The target is a trigger factor C-terminal domain-containing protein from the Parcubacteria group, possibly just one domain of it. The site is largely helical, with hydrophobic side chains lying among charged ones, and the binder is a nanobody.

Target sequence: MEDVIATYVAELLTKAGIDALPEEFKKDYLQKLRAEVEQRLGIMALGELDEDGLKKFEQIMRENETPDQKMLLEFFNKEIPDFEAKVKKTLAQFSEEFLSSAAKLMDLKKAE

Starting nanobody: DVQLVESGGGLVQPGGSLRLSCAYSGSNTLMAIFDWYRQAPGKERELVAGIQTFVNRKADSTNYADSVKGRFTISRDSAKNTVYLQMNSLKPEDTAVYYCNARYMQVKSATSYWGQGTQVTVSS

Predicted structure:
């Protein structure tokens, strides 16, 4: 999942035309964008759990000081119907929002 | 930067009431779990009550140990960053040190914090 998200974010930056930025800014921007994507996926996952699923999630959090990413993904796949499709939908929505915002920024720069 | 400060403990007669407070630092997370635990001398720590908050839900959820259902109420005031445990109809068996615990989580990370505890003594 982490490598998939990193690849997704790198491709998104290329589509937005942000590759021309200095390498330092690209690295920092990549990390921030990745964190935003991960947060969006987390919000989706918690929102898709029913009440029984939320209780199970609370128990995992109480039983594990630091649940690893594999444990959380296996849990979400088990408890959320069509989870992989919902991940893809969330990423598609994020892409649309990000590319729209990037296009508006480029238009503002041209008008100057 | 998270610090938990419990208050409100003390000595009370059987049948009395106390309200414990747990002041926490504000945190921007996907989910938080605030739990009250208690530990009597020579006994294992036990979960008393919990309150869970989620970024995408308006209402907190709560849970209680069977031994305190109907007598204790957990609540949270998000404007004051404080969790409360209202303890009514107190019994000698409720005598313990009460600890506040907060768990904050994002998708890939979670942190757990404990307060120092507050003594509750129910005695005639």

Every structure and binding effect here is a structure prediction model's best guess, not a measurement. Numbering runs sequentially along each chain, without an antibody scheme. Each design makes substitutions in the best nanobody so far, the incumbent.

At the outset, CDR1 lies across target G42, I43, F57, E58, M61 and R62, CDR2 meets target L46, L49, L54 and E58, and CDR3 stretches from target R62 to E2 and E38.

## Design 1: position 112

We begin with S to D at position 112, a CDR3 serine that grazes target E65. The variant looks like a worse binder than the incumbent in the prediction and is dropped. It cannot be placed reliably, but repulsion between aspartate and the nearby glutamate is a plausible cause.

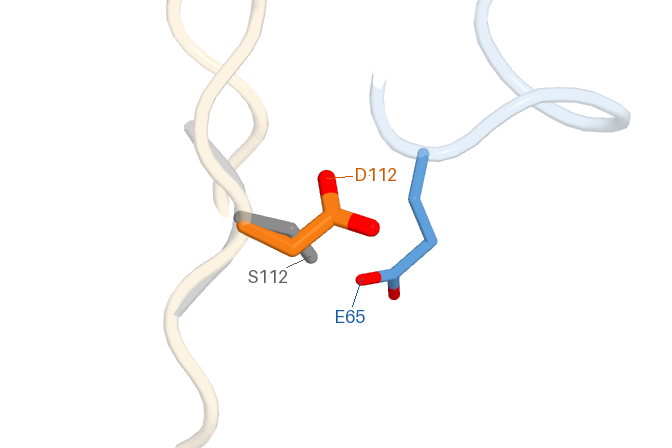
S to D at position 112 near target E65, overlaid on the earlier pose, with the old side chain gray, the new orange and the target blue. Each close-up shows one of several predicted models, with close polar atoms joined by dashes; the description keeps to bonds found in a majority of the models.

## Design 2: positions 31 and 52

M to H at position 31 in CDR1 comes with Q to L at position 52 in CDR2. Both original residues rest on target E58, the methionine also on F57. The predicted verdict on binding: much worsened. No dependable pose emerges. Histidine may be too polar for the phenylalanine, or leucine too greasy for the glutamate.

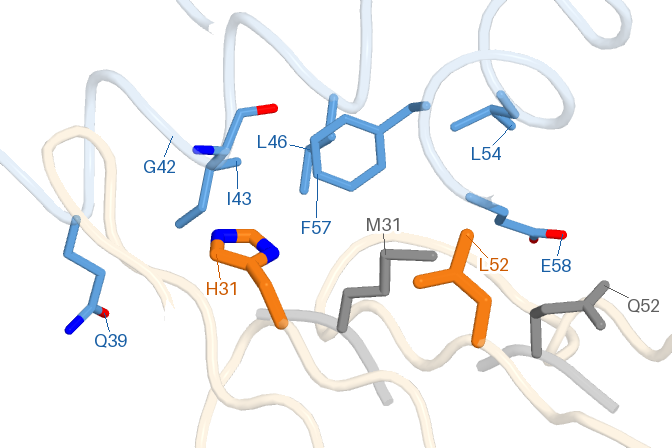
M to H at position 31 and Q to L at position 52, with target L54, F57 and E58.

## Design 3: position 52

Q to R at position 52 changes only the glutamine against target E58. With arginine in place, predicted binding falls. One might expect a salt bridge, but the pose is too uncertain to show one; perhaps the longer side chain does not fit.

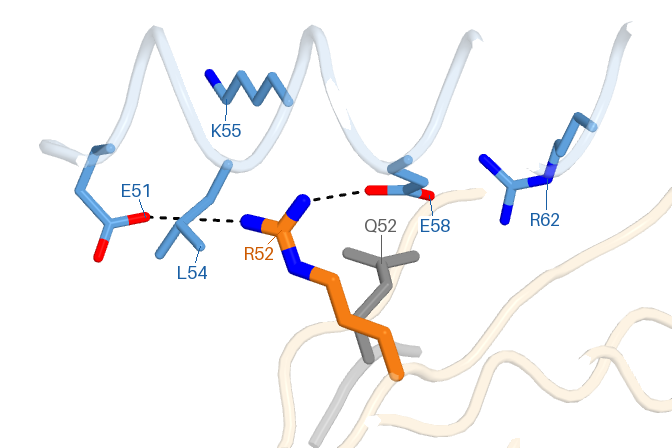
Q to R at position 52, with target K55, E58 and R62.

## Design 4: position 103

R to A at position 103 truncates a CDR3 arginine that lies against target R62 despite their like charges. The variant's modelled grip loosens sharply. Its placement is unresolved, but the long side chain's packing probably outweighs any repulsion.

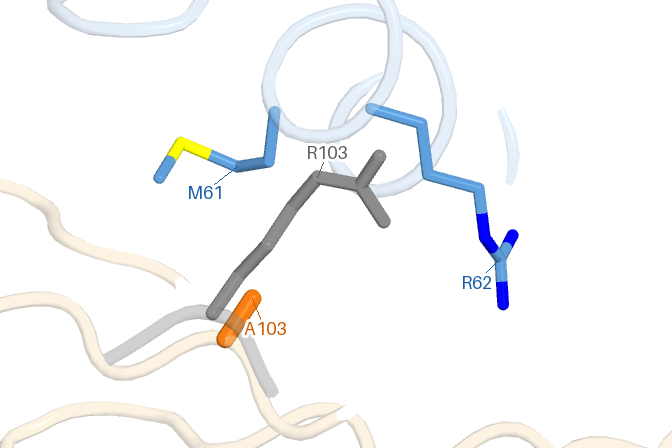
R to A at position 103, beside target M61 and R62.

## Design 5: positions 30 and 57

L to H at position 30 accompanies R to F at position 57. The CDR1 leucine covers target G42 and I43, while the CDR2 arginine touches target L54 and hydrogen-bonds to the backbone of L46 and L49. Incorporating both is expected to reduce affinity greatly. There is no trustworthy pose, and either could be responsible: histidine brings polarity to a hydrophobic patch, and phenylalanine cannot donate those hydrogen bonds.

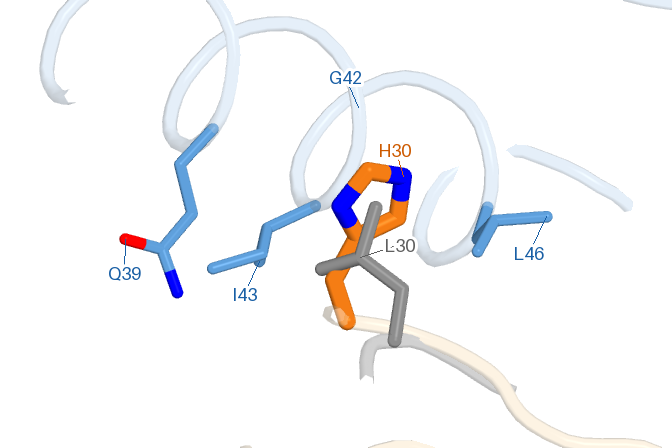
L to H at position 30, with target Q39, G42, I43 and L46.

## Design 6: position 57

R to I at position 57 replaces that backbone-binding arginine alone. Against the incumbent, it is predicted to be far weaker, so the starting nanobody stands. The new contacts are uncertain, but I suspect this spot prefers a long, flexible side chain with a polar tip.

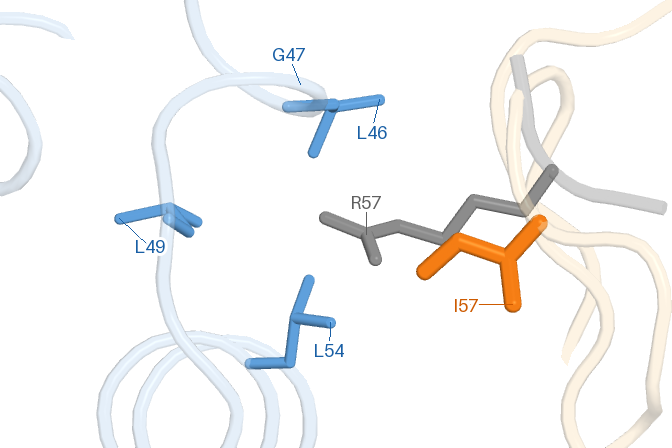
R to I at position 57, with target L46, L49 and L54.

## Design 7: position 108

K to L at position 108 removes a CDR3 lysine that forms salt bridges with target E2 and E38, touches Q69 and sits near the positive R34. The variant looks like a better binder in the prediction and becomes the incumbent.

Leucine settles against target I5, Q69 and L73. Binder R103, V107 and A110 gain packing on target M61, F76 and P67 respectively, though binder L30, R57 and S61 lose contacts. Hydrophobic seating of CDR3 seems worth more than those salt bridges.

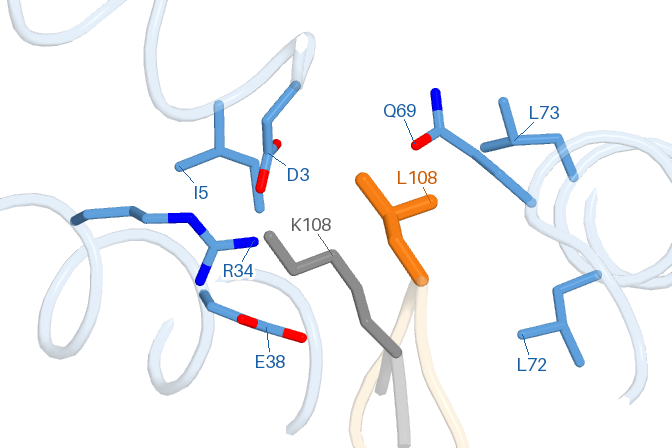
K to L at position 108, with target I5, R34, E38, Q69 and L73.

## Design 8: positions 52 and 56

Q to L at position 52 now joins N to K at position 56, replacing CDR2 residues that contact target E58 and L46 respectively. The computed verdict on binding: much worsened. Without a reliable pose or separate tests I cannot divide the blame, though every design replacing binder Q52 has suffered, suggesting its amide suits the glutamate.

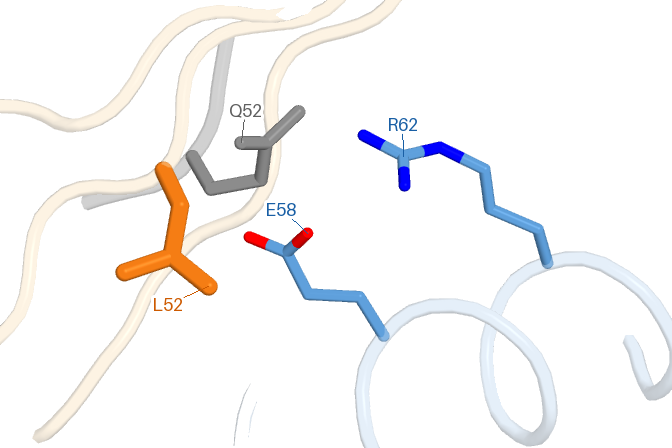
Q to L at position 52, near target E58 and R62.

## Design 9: position 33

I to Y at position 33 enlarges a CDR1 residue nestled against target E58 and M61. With tyrosine in place, predicted binding falls steeply. The complex is poorly defined, and the ring may simply be too large for the space.

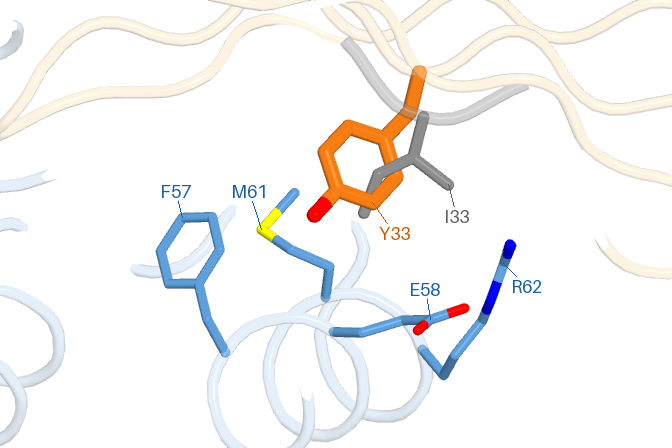
I to Y at position 33, with target F57, E58, M61 and R62.

## Design 10: positions 54 and 56

F to I at position 54 and N to G at position 56 shrink CDR2 residues touching target L54 and L46 respectively. The modelled grip neither tightens nor loosens, and the incumbent stays. Glycine makes no lasting contact, but isoleucine reaches both leucines, and binder M31 and R57 also engage target L46. The gains and losses apparently cancel.

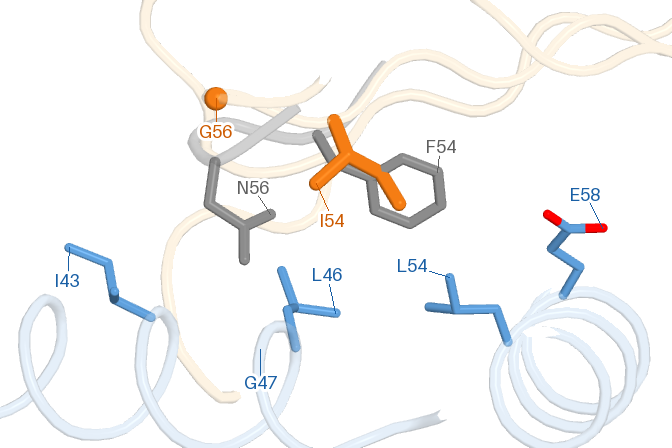
F to I at position 54 and N to G at position 56, with target I43, L46 and L54.

## Design 11: position 30

L to V at position 30 shortens the CDR1 leucine, which now rests only on target G42. Incorporating valine is predicted to boost affinity, and it is kept. It contacts target Q39, G42 and L46. Glycine leaves a shallow hollow on a helix, and a compact hydrophobic side chain probably sits in it more snugly.

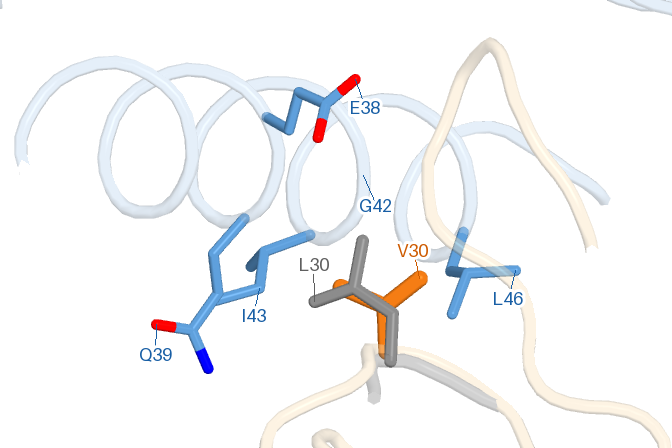
L to V at position 30, with target Q39, G42 and L46.

## Design 12: positions 57 and 103

Next is R to K at both position 57 and position 103. The first arginine now leans on target L54; the second lies against target M61 and R62 and hydrogen-bonds to the M61 backbone. Against the incumbent, the pair is computed to be equivalent and is not adopted. Binder K57 only brushes target L54, and binder K103 retains just the packing on target M61. Length and positive charge may be enough at both positions.

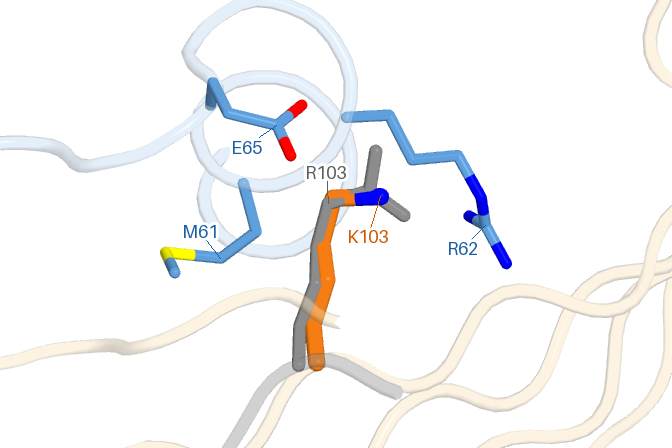
R to K at position 103, with target M61, R62 and E65.

## Design 13: position 104

Y to L at position 104 changes a CDR3 residue with no persistent target contact. The variant looks like a worse binder in the prediction. Leucine makes no such contact either, so the interface offers no explanation; tyrosine might support the loop's shape.

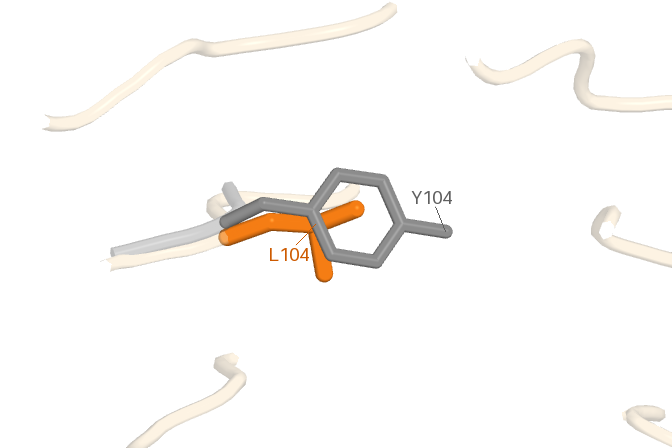
Y to L at position 104, with no target residue near enough to draw.

## Design 14: position 109

S to T at position 109 adds a methyl group to a CDR3 serine skimming target E38 and L72. The predicted verdict on binding: steady, so serine stays. Threonine skims the same residues, and its methyl presumably buries little.

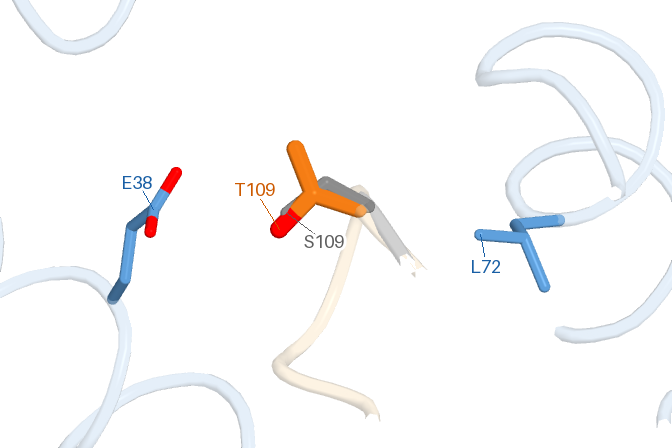
S to T at position 109, near target E38 and L72.

## Design 15: positions 105 and 106

M to W at position 105 comes with Q to R at position 106. In CDR3, the methionine contacts target F57 and M61, and the glutamine target E38. With both in place, predicted binding rises, giving a new incumbent.

Tryptophan keeps methionine's partners and adds target G42, L46, L72 and F76, while arginine hardly reaches target E38. Binder V30, F54 and V107 give up some packing. Filling the hydrophobic pocket with a broad ring is an attractive explanation, but neither substitution is tested alone.

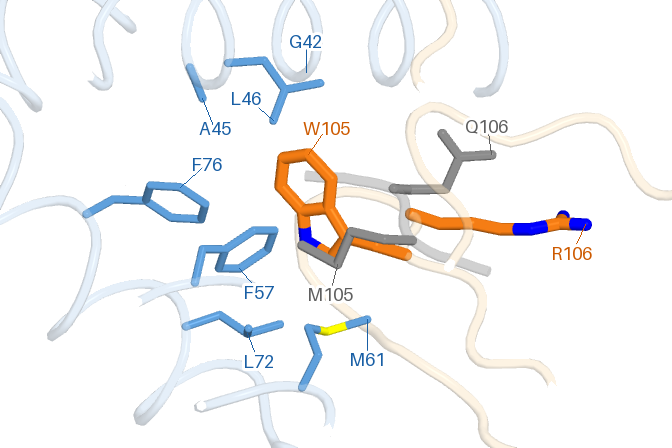
M to W at position 105 and Q to R at position 106, with target L46, F57, M61, L72 and F76.

## Design 16: position 112

S to N at position 112 replaces a serine that by now touches and hydrogen-bonds to target E65. The modelled grip tightens, and asparagine is carried forward. It bonds to the backbone of target E65, while binder W114 loses its bond to that residue. A neutral hydrogen-bond donor probably suits this spot in a way the similarly sized but negative aspartate does not.

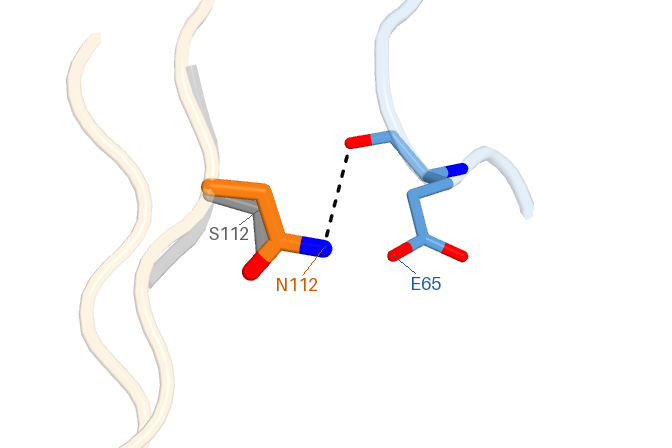
S to N at position 112, beside target E65.

## Design 17: positions 104 and 108

Y to R at position 104 is paired with L to D at position 108. The tyrosine now grazes target M61, and the leucine lies on target I5 and Q69. Incorporating the pair is expected to reduce affinity. Arginine stays just as peripheral, while aspartate forms a salt bridge with target R34 but sits close to E2 and E38. Repulsion, lost hydrophobic packing and the missing tyrosine could all contribute.

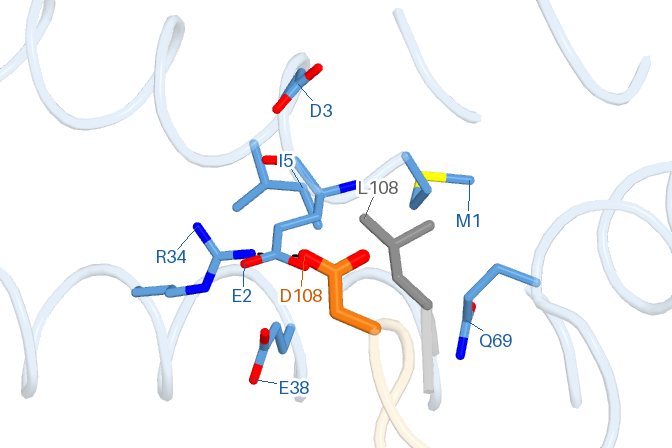
L to D at position 108, with target E2, I5, R34, E38 and Q69.

## Design 18: position 110

A to V at position 110 enlarges a CDR3 alanine tucked against target M61 and P67. Against the incumbent, it is predicted to be weaker. Valine keeps both partners, CDR1 gains some packing, and binder N56 leaves target I43. These contacts do not explain the loss, though extra bulk may strain the loop.

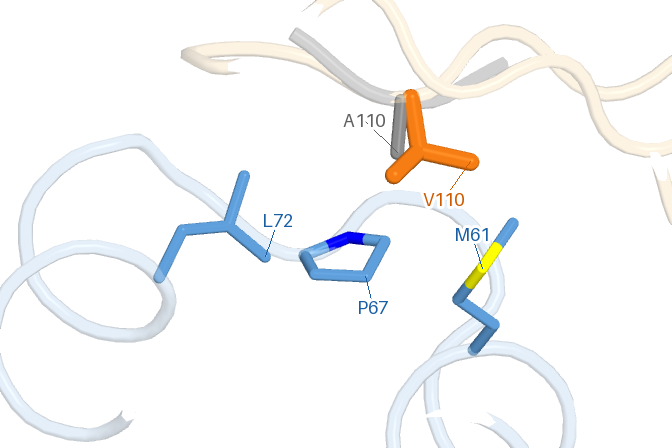
A to V at position 110, with target M61, P67 and L72.

## Design 19: positions 107 and 109

V to R at position 107 comes with S to T at position 109. The CDR3 valine rests on target E38 and L41, and the serine brushes target L72. The variant looks like a better binder in the prediction, and both substitutions are kept.

Arginine forms a salt bridge with target E38, lies along A35 and bonds through its backbone to Q39, despite the nearby R34. Threonine only grazes target Q69. Binder N28 and V30 gain contacts around target Q39, while binder N56 and W105 lose some packing. Since threonine alone changed little earlier, arginine is the likelier contributor.

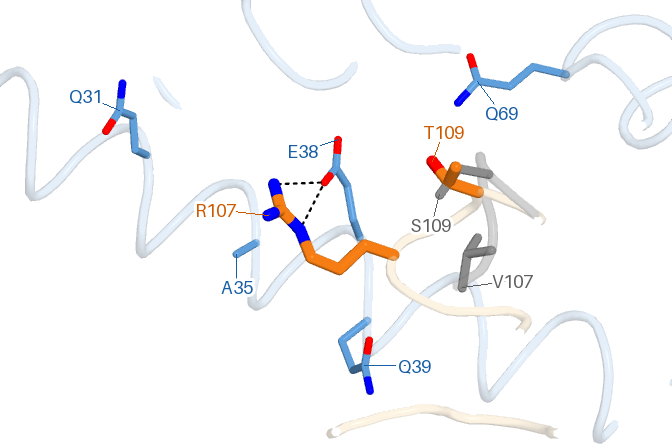
V to R at position 107 and S to T at position 109, with target A35, E38, Q39 and Q69 and the old binder overlaid on the new pose.

## What the target wants

The best design, predicted to bind far better than the starting nanobody, carries V30, W105, R106, R107, L108, T109 and N112.

Final sequence: DVQLVESGGGLVQPGGSLRLSCAYSGSNTVMAIFDWYRQAPGKERELVAGIQTFVNRKADSTNYADSVKGRFTISRDSAKNTVYLQMNSLKPEDTAVYYCNARYWRRLTATNYWGQGTQVTVSS

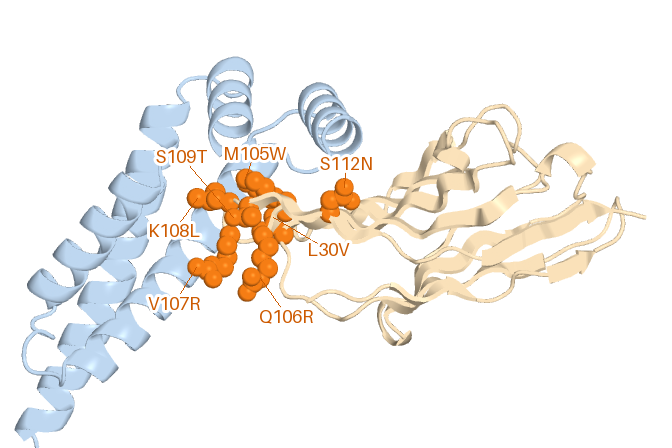
The final complex, with the target pale blue, the binder pale orange and the substituted side chains as orange spheres.

The predictions favor a hydrophobic center with well-placed polar residues around it. In CDR3, that means a large aromatic at 105 against target L46, F57, L72 and F76 (tested only alongside binder R106), arginine at 107 for target E38, leucine at 108, a small residue at 110 and a neutral donor at 112 for the backbone of target E65. Position 103 prefers a long, basic side chain, and tyrosine is worth keeping at 104.

In CDR1, they favor compact valine at 30 over target G42 and retaining binder M31 and I33; binder D35 forms a salt bridge with target R62 but is never varied. In CDR2, they favor glutamine at 52 and arginine or lysine at 57, while 54 and 56 tolerate shrinking together.

They argue against acids at 108 or 112 beside the target's glutamates, extra bulk at 33 or 110, a hydrophobic residue at 57 and truncation at 103.